A binder at this site has to cover exposed proline and aromatic rings while also satisfying the backbone groups and polar side chains that lie among them. The target is an NAD(P)-binding domain-containing protein from an Armatimonadota bacterium, and the binder is a helical, 94-residue minibinder. Every structure and binding outcome here is computed rather than measured.

Target sequence: MNIGIIGSGNIGGTLGALWAGTGHHVLFGGRDQAKLGTLVSGISGDARFGTAADAAGFGEVILLAVPYTQTDAVLAEIGASLANKIVMDARNPYSASFSVIEMSAGVTAASELVAALPDSARVVKAFNTQPTQVLKEQNYLPEEQRIAIVIAGDSAEAKQVVAQLVTDAGFAPLDIGDLSAVALQEPGGPLYGVALPLDAARRALSSSQEHR

Starting binder: GVDAFEFLDEIIELLEEAKEEFPKNAKLFKKLIDIVKSNKDDAKDYEEFEELFEELLEVMKEFGVSPDENEDAYENLEELVKMFESYLKLLERQ

The predicted pose of the binder on its target:
Amino acid sequence: MNIGIIGSGNIGGTLGALWAGTGHHVLFGGRDQAKLGTLVSGISGDARFGTAADAAGFGEVILLAVPYTQTDAVLAEIGASLANKIVMDARNPYSASFSVIEMSAGVTAASELVAALPDSARVVKAFNTQPTQVLKEQNYLPEEQRIAIVIAGDSAEAKQVVAQLVTDAGFAPLDIGDLSAVALQEPGGPLYGVALPLDAARRALSSSQEHR
Amino acid sequence: GVDAFEFLDEIIELLEEAKEEFPKNAKLFKKLIDIVKSNKDDAKDYEEFEELFEELLEVMKEFGVSPDENEDAYENLEELVKMFESYLKLLERQ
């Protein structure tokens, strides 16, 4: 599958390398071409680099892994080209001073993204709950021990694609429903920072739902 | 599970690597390393880890690293935040 990575920091670099290693075709997009060249040179498999526009045009699926406060600038450049794409939203609403940004009632980082994208883009919240260390160090556990990666989205088809990418990266997908549930996995939510196998993560989710 | 000594050593390694890689932010990373090292023997339960995390957050907020000025340094500090939040969730369930 063609995967565009926008945001080649810790999360984007790690996931792009994992997907290239399992036979996917990865293009890292960004401003710093020398840094991207160095990143790609260390990756086994089909990994390339270019601009953010190159990654957006290349990918059938796009990983959006930029710092939250850079989102407006990124979407000004490439937001229109995300039409008809599956967009994995890995961002967390942190300010430049590492505080969680207070949102209006009912607003999440994912719902803001949906509102800012073409209607035909299919957003799946994914890969935002774990530190990069988990993604780097715990991606080869036996199937029954794999760490759960929470996903939420309004398109069942898009979630099925993302669930396969979660599995290919060495993790277990945990589908928590549509984007109305995404606050459960964004910072402050009960699933944020929860690095557990699938069954234990489901129990943590069930416990949080008793307080709804 | 992960013991407190191993967790704080992993944090120190993250910060030492970031300090070397990002010379413009080295003073911030050194300050964070010193705080973690000074608490290494004393941070043993949820409340002590929470207090350590809050101290680190106050230092990070006071310095402020703009992702527009140094995205990679910002992302290493965000990783620190995520590691602490994950570890606190682990301690909460014990």
């Amino acid at each position: 599958m063609n995967i565009g990575i926008i945001g080649s920091g810790n999360i984007g670099g790690t996931l792009g390398a994992l997907w290239a290693g399992t036979g996917h075709h990865v293009l890292f997009g960004g401003r710093d071409q020398a840094k991207l060249g160095t990143l790609v040179s260390g990756i086994s498999g089909d990994a390339r680099f270019g601009t953010a526009a190159d990654a957006a045009g290349f990918g059938e699926v796009i990983l959006l892994a930029v710092p939250y406060t850079q989102t407006d600038a990124v979407l000004a450049e490439i937001g229109a080209s995300l039409a008809n794409k599956i967009v994995m939203d890995a961002r967390n609403p942190y300010s430049a001073s590492f505080s969680v940004i207070e949102m209006s009632a009912g607003v999440t980082a994912a719902s803001e993204l949906v509102a800012a994208l073409p209607d035909s883009a299919r957003v799946v919240k994914a890969f935002n709950t774990q530190p990069t260390q988990v993604l780097k160090e715990q991606n080869y556990l036996p199937e029954e021990q794999r760490i759960a990666i929470v996903i939420a989205g309004d398109s069942a088809e898009a979630k099925q694609v993302v669930a396969q990418l979660v599995t290919d990266a060495g993790f277990a997908p945990l589908d928590i429903g549509d984007l109305s549930a995404v606050a459960l996995q964004e910072p402050g939510g009960p699933l944020y920072g929860v690095a557990l196998p699938l069954d234990a993560a489901r129990r943590a989710l069930s416990s949080s739902q008793e307080h709804r | 599970g992960v013991d407190a000594f191993e967790f704080l050593d992993e944090i120190i390694e993250l910060l030492e690597e970031a300090k070397e890689e990002f010379p413009k932010n080295a003073k911030l990373f050194k300050k964070l390393i010193d705080i973690v090292k000074s608490n290494k023997d004393d941070a043993k339960d949820y409340e002590e880890f929470e207090e350590l995390f809050e101290e680190l957050l106050e230092v990070m907020k006071e310095f402020g690293v703009s992702p527009d000025e140094n995205e990679d340094a910002y992302e290493n500090l965000e990783e620190l935040v995520k590691m602490f939040e994950s570890y606190l969730k682990l301690l909460e369930r014990q």

Each step is compared with the reference, the best design so far.

## Step 1: E79F

Binder Glu79, in helix 4, lies against target Pro131 and hydrogen-bonds to Thr132 and the Thr132 and Gln133 backbone. E79F is predicted to weaken binding greatly, and no reliable pose emerges. A phenyl ring cannot accept those hydrogen bonds, which probably explains the loss.

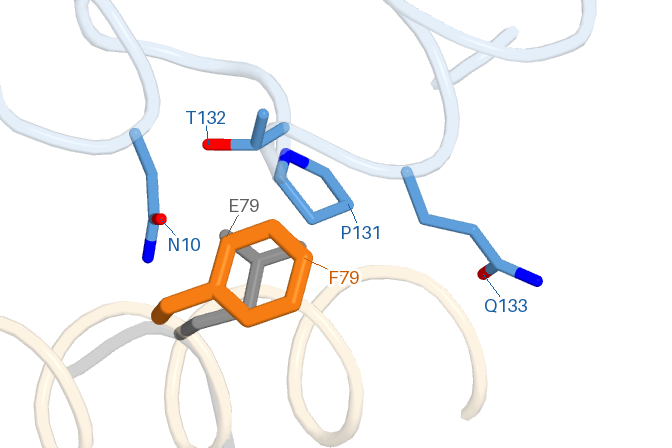
E79F overlaid on the reference pose, with the old side chain gray, the new one orange, and target Asn10, Pro131, Thr132 and Gln133 blue. Dashes in these pictures mark polar contacts in a single prediction; only those that persist from model to model count as bonds in the text.

## Step 2: E75L

One turn earlier, binder Glu75 hydrogen-bonds to the backbone of target Asn10. The predicted affinity of E75L comes out ahead, making it the reference. Leucine rests on target Pro67, suggesting that covering this ring is worth more than the polar contact. Binder Glu71 also gains a salt bridge to target Arg31, while binder Arg93 loosens from target Leu196.

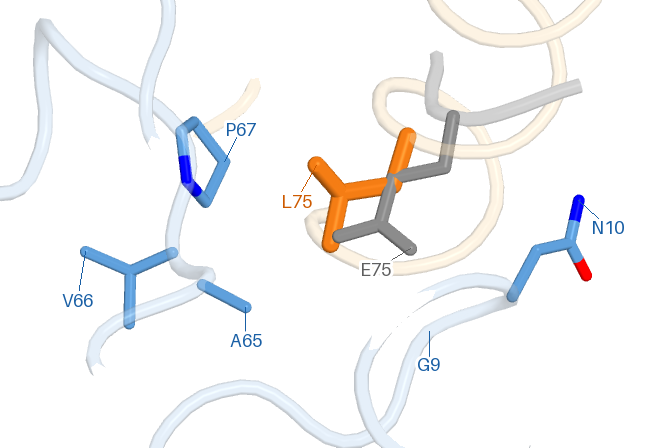
E75L beside target Gly9, Asn10 and Pro67.

## Step 3: D72S, E78R, E79V, V81I

In helix 4, Asp72 pairs with target Lys35, Glu78 touches target Tyr94, Glu79 bonds to target Thr132, and Val81 meets target Tyr94 and Phe98. Once all four are changed, the modelled interaction is severely undermined, and the binder cannot be placed with confidence. Losing the carboxylate at 79 is a suspect, but no change is isolated.

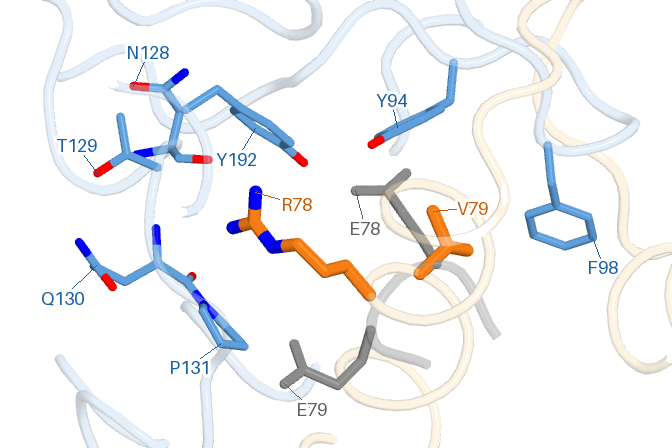
E79V and E78R on the reference pose, near target Tyr94, Phe98 and Pro131.

## Step 4: N76Y, L77F, K89R, R93E

Along the same helix, Asn76 grazes target Asn10, Leu77 contacts target Phe98, Lys89 bonds to the target backbone at Gly189 and Tyr192, and Arg93 brushes target Leu196. This variant is predicted to be a much worse binder than the reference. It yields no dependable pose, and any of the changes could be responsible.

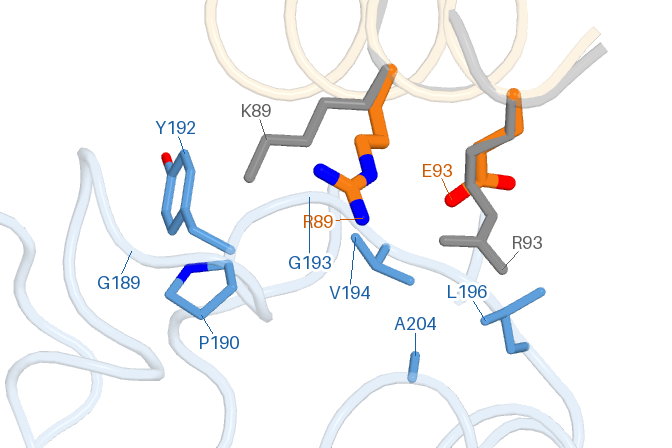
K89R and R93E on the reference pose, near target Gly189, Tyr192 and Leu196.

## Step 5: S86H

Binder Ser86, late in helix 4, touches target Pro131 and hydrogen-bonds to the Gly193 backbone. S86H is predicted to leave binding about unchanged, so serine stays. Histidine keeps both interactions and reaches target Ala195, and binder Glu85 gains a hydrogen bond to target Tyr192. There seems to be room for a ring, but little reward.

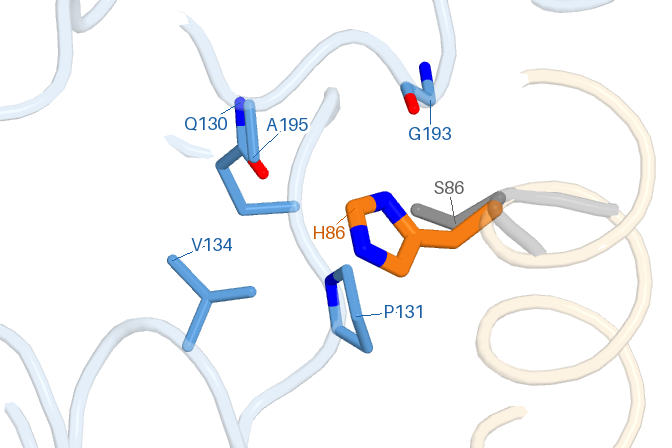
S86H beside target Pro131, Gly193 and Ala195.

## Step 6: R93F

Near the binder's C-terminus, Arg93 only skims target Leu196. The computed affinity of R93F falls far behind the reference, with no trustworthy pose. So slight a contact does not explain so large a loss.

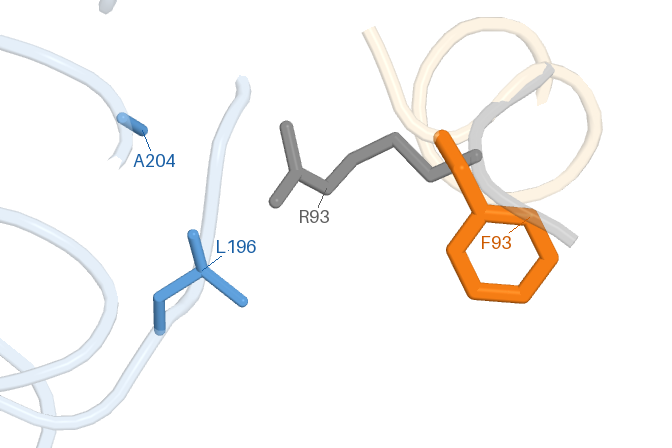
R93F on the reference pose, near target Leu196 and Ala204.

## Step 7: L77E

Binder Leu77 sits against target Phe98. Once L77E is made, the predicted interaction is badly undermined and the binder's placement becomes uncertain. The likely cost is trading a hydrophobic contact for a charge that the phenyl ring cannot solvate.

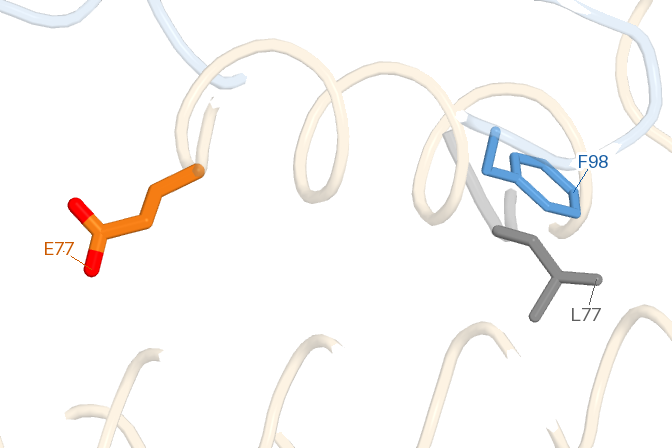
L77E on the reference pose, beside target Phe98.

## Step 8: K61N, P67A, L77M, E78Q

Binder Lys61, in helix 3, touches target Ser97, and binder Pro67, in the following loop, nestles against target Pro67, Gln70 and Ala96. Binder Leu77 and Glu78 cover target Phe98 and Tyr94, respectively. The variant is expected to bind far worse than the reference and has no convincing pose. Several packing contacts are altered together, so I cannot single one out.

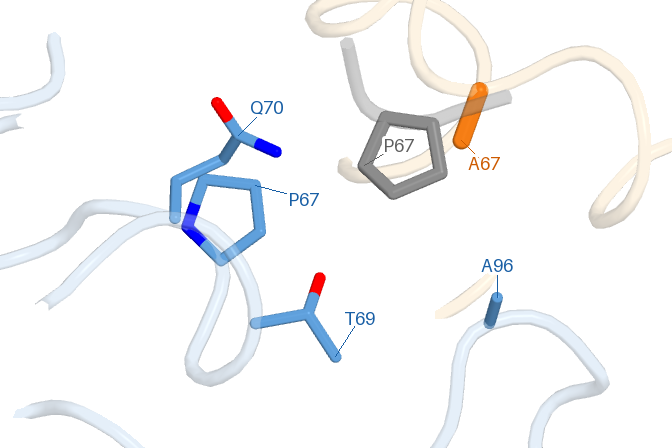
P67A on the reference pose, near target Pro67, Gln70 and Ala96.

## Step 9: L57D, P67D, D68N, E85Y

Besides the same loop proline, this step replaces Leu57, which grazes target Phe98, Asp68, which hydrogen-bonds to target Gln70, and Glu85, which bonds to target Tyr94 and touches Tyr192. The combination is predicted to weaken binding sharply, leaving no reliable pose. New carboxylates near nonpolar surfaces may contribute, though their effects are not separated from the others.

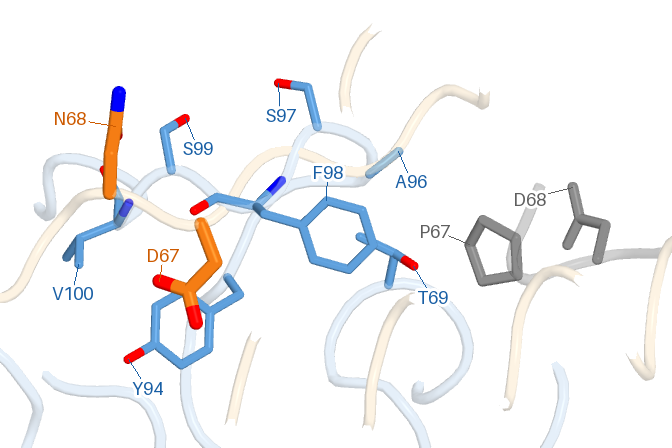
P67D and D68N on the reference pose, near target Thr69, Ala96 and Phe98.

## Step 10: S86N

Binder Ser86 still holds its hydrogen bond to the target Gly193 backbone. The modelled affinity of S86N comes out far behind, and its pose is unresolved. Since the larger histidine is tolerated, size alone is not the reason. Hydrogen-bond geometry may matter.

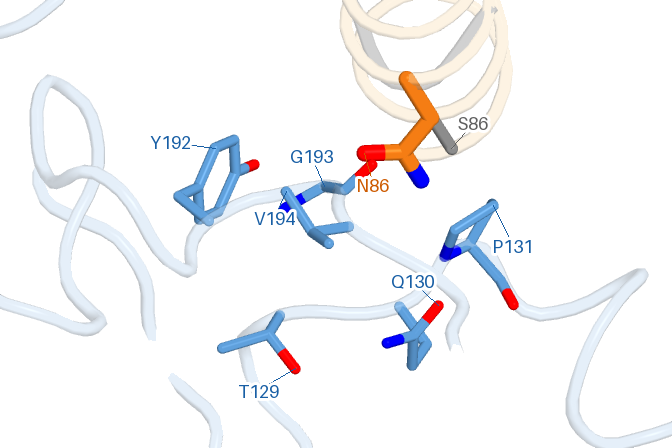
S86N on the reference pose, near target Pro131 and Gly193.

## Step 11: E10L, L14M, D68E, E78D

In binder helix 1, Glu10 lies near the like charge of target Glu137, and Leu14 brushes target Asn10. Binder Asp68 and Glu78 contact target Gln70 and Tyr94, respectively. With these changes, the computed interaction is greatly weakened.

Leu10 meets target Gln133, Met14 finds no consistent partner, Glu68 scarcely reaches target Gln70, and Asp78 shifts to target Phe98. Contacts with target Arg31, Ala96 and Gln130 are lost elsewhere, suggesting a broad disturbance that cannot be assigned to one change.

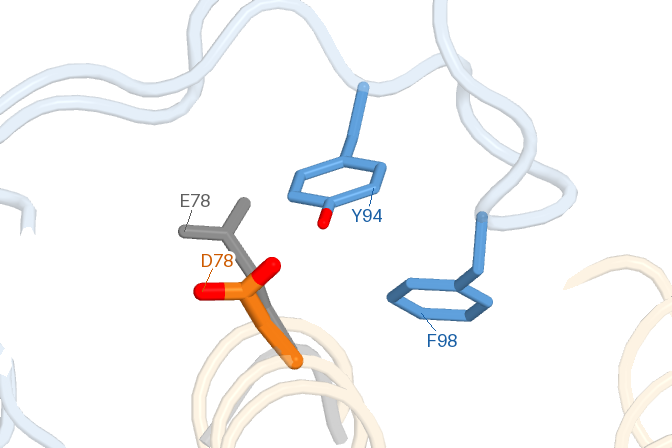
E78D beside target Tyr94 and Phe98.

## Step 12: E79D

Binder Glu79 touches target Pro131 and bonds to both the side chain and backbone of Thr132. E79D is predicted to be a better binder and becomes the reference. Aspartate keeps the Thr132 bonds while giving up the Pro131 contact. Read alongside the phenylalanine and valine variants, this suggests that the site favors a carboxylate, perhaps more cheaply ordered on a shorter side chain.

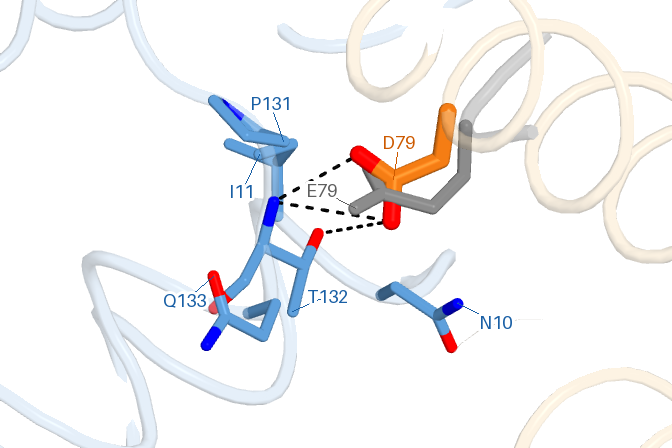
E79D beside target Asn10, Pro131 and Thr132.

## Step 13: E10K, D68E, K82L, L90Y

In this reference, binder Glu10 hydrogen-bonds to target Gln133, and Asp68 forms a salt bridge with target Arg31. In helix 4, Lys82 bonds to the target Gln130 backbone and lies along Pro131 and Tyr192, while binder Leu90 has no regular contact. Together the changes are predicted to strengthen binding, and all four are carried forward.

Lys10 pairs with target Glu137, and Leu82 fits among target Thr129, Gln130, Pro131 and Tyr192. Glu68 loses the salt bridge but keeps a backbone hydrogen bond with target Arg31, and Tyr90 makes no lasting contact. Binder Asp79 gains a hydrogen bond to target Asn10, while Glu85 loses its bond to target Tyr94. Charge pairing and nonpolar packing are plausible contributors, but neither is tested alone.

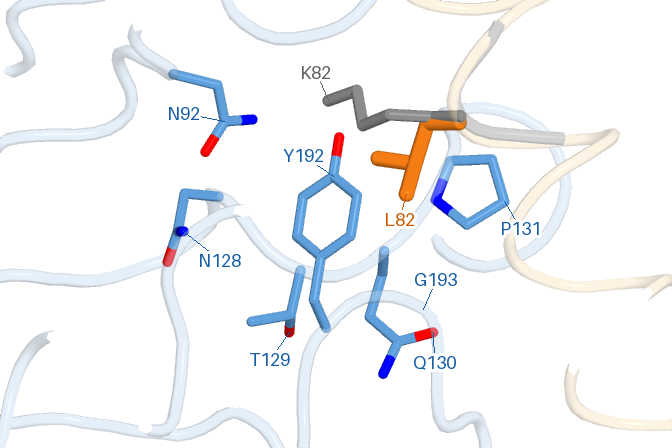
K82L among target Thr129, Gln130, Pro131 and Tyr192.

## Step 14: E68K

Binder Glu68 leans on target Gln70 and bonds through its backbone to target Arg31. The predicted affinity of E68K comes out about even, so glutamate remains. Lysine makes the same contacts, which apparently depend little on charge.

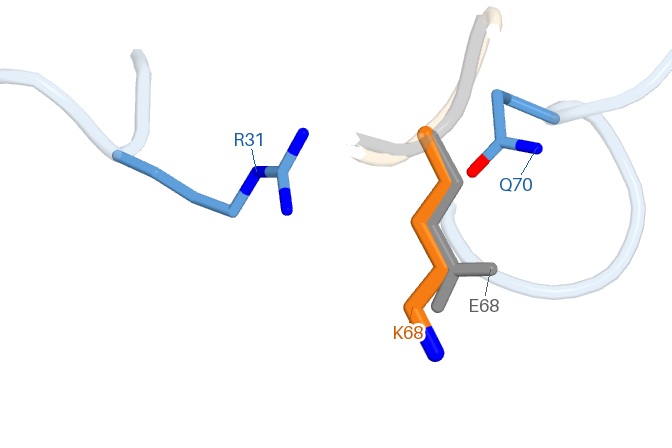
E68K beside target Arg31 and Gln70.

## Step 15: V81L

Binder Val81 lies against target Tyr94 and Phe98. Once V81L is made, the modelled interaction is essentially preserved, and the reference stands. Leucine touches both rings, and binder Leu57 and Lys61 gain contacts with target Phe98 and Ser99, respectively. Either aliphatic side chain seems sufficient.

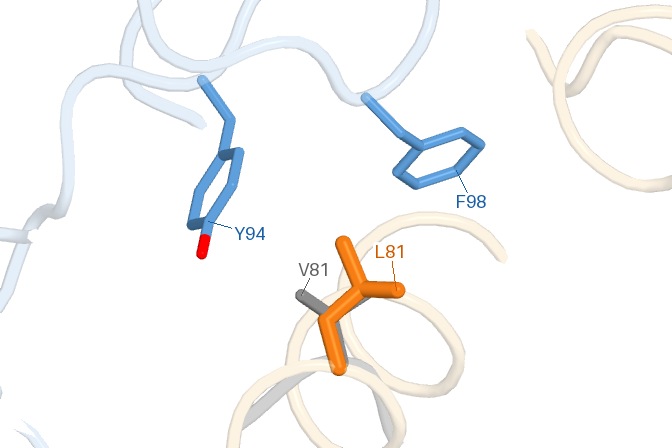
V81L beside target Tyr94 and Phe98.

## Step 16: P67F

The binder's loop Pro67 rests on target Pro67 and Ala96. P67F is expected to bind worse than the reference and is not kept. Phenylalanine finds no stable contact, binder Glu68 lets go of target Arg31 and Gln70, and Asp79 loses its bond to target Asn10. Proline probably supplies both a compact fit and the loop's shape.

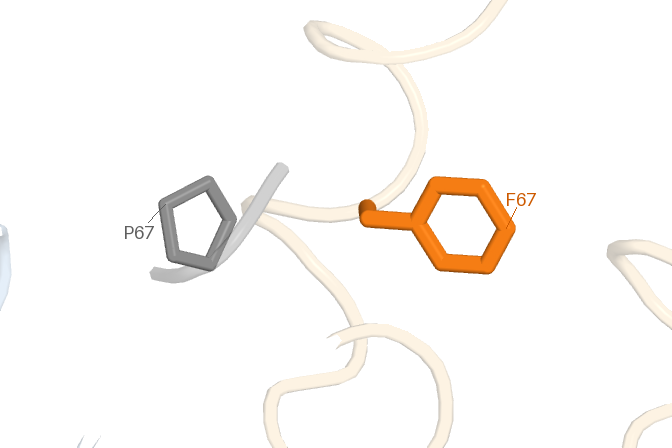
P67F with the old binder laid onto the new pose, and no target residue near enough to draw.

## What this target wants

The best design comes from step 13 and carries E10K, D68E, E75L, E79D, K82L and L90Y. It is predicted to bind far better than the start, with a confidently modelled interface.

Final binder: GVDAFEFLDKIIELLEEAKEEFPKNAKLFKKLIDIVKSNKDDAKDYEEFEELFEELLEVMKEFGVSPEENEDAYLNLEDLVLMFESYLKYLERQ

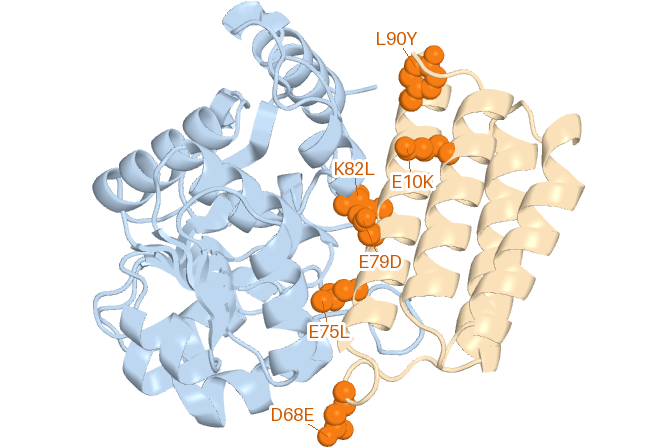
The final complex, with the target pale blue, the binder pale orange, and side chains that differ from the start as orange spheres.

The predictions favor an interface carried by binder helix 4, with hydrophobic side chains covering the target's rings: Tyr74 and Leu75 on target Pro67, Leu77 on target Phe98, and valine or leucine at 81 on target Tyr94 and Phe98. Among polar contacts, they favor a short carboxylate at 79 for target Thr132, and serine or histidine at 86 for the target Gly193 backbone. Binder Leu82 and Lys10 look well matched, but are supported only as part of a group. In the binder's loop, proline is preferred at 67, while 68 accepts either charge.

The predictions argue against phenylalanine at binder positions 67, 79 and 93, glutamate at 77, and asparagine at 86. Even a residue as lightly engaged as binder Arg93 should not be assumed free to change.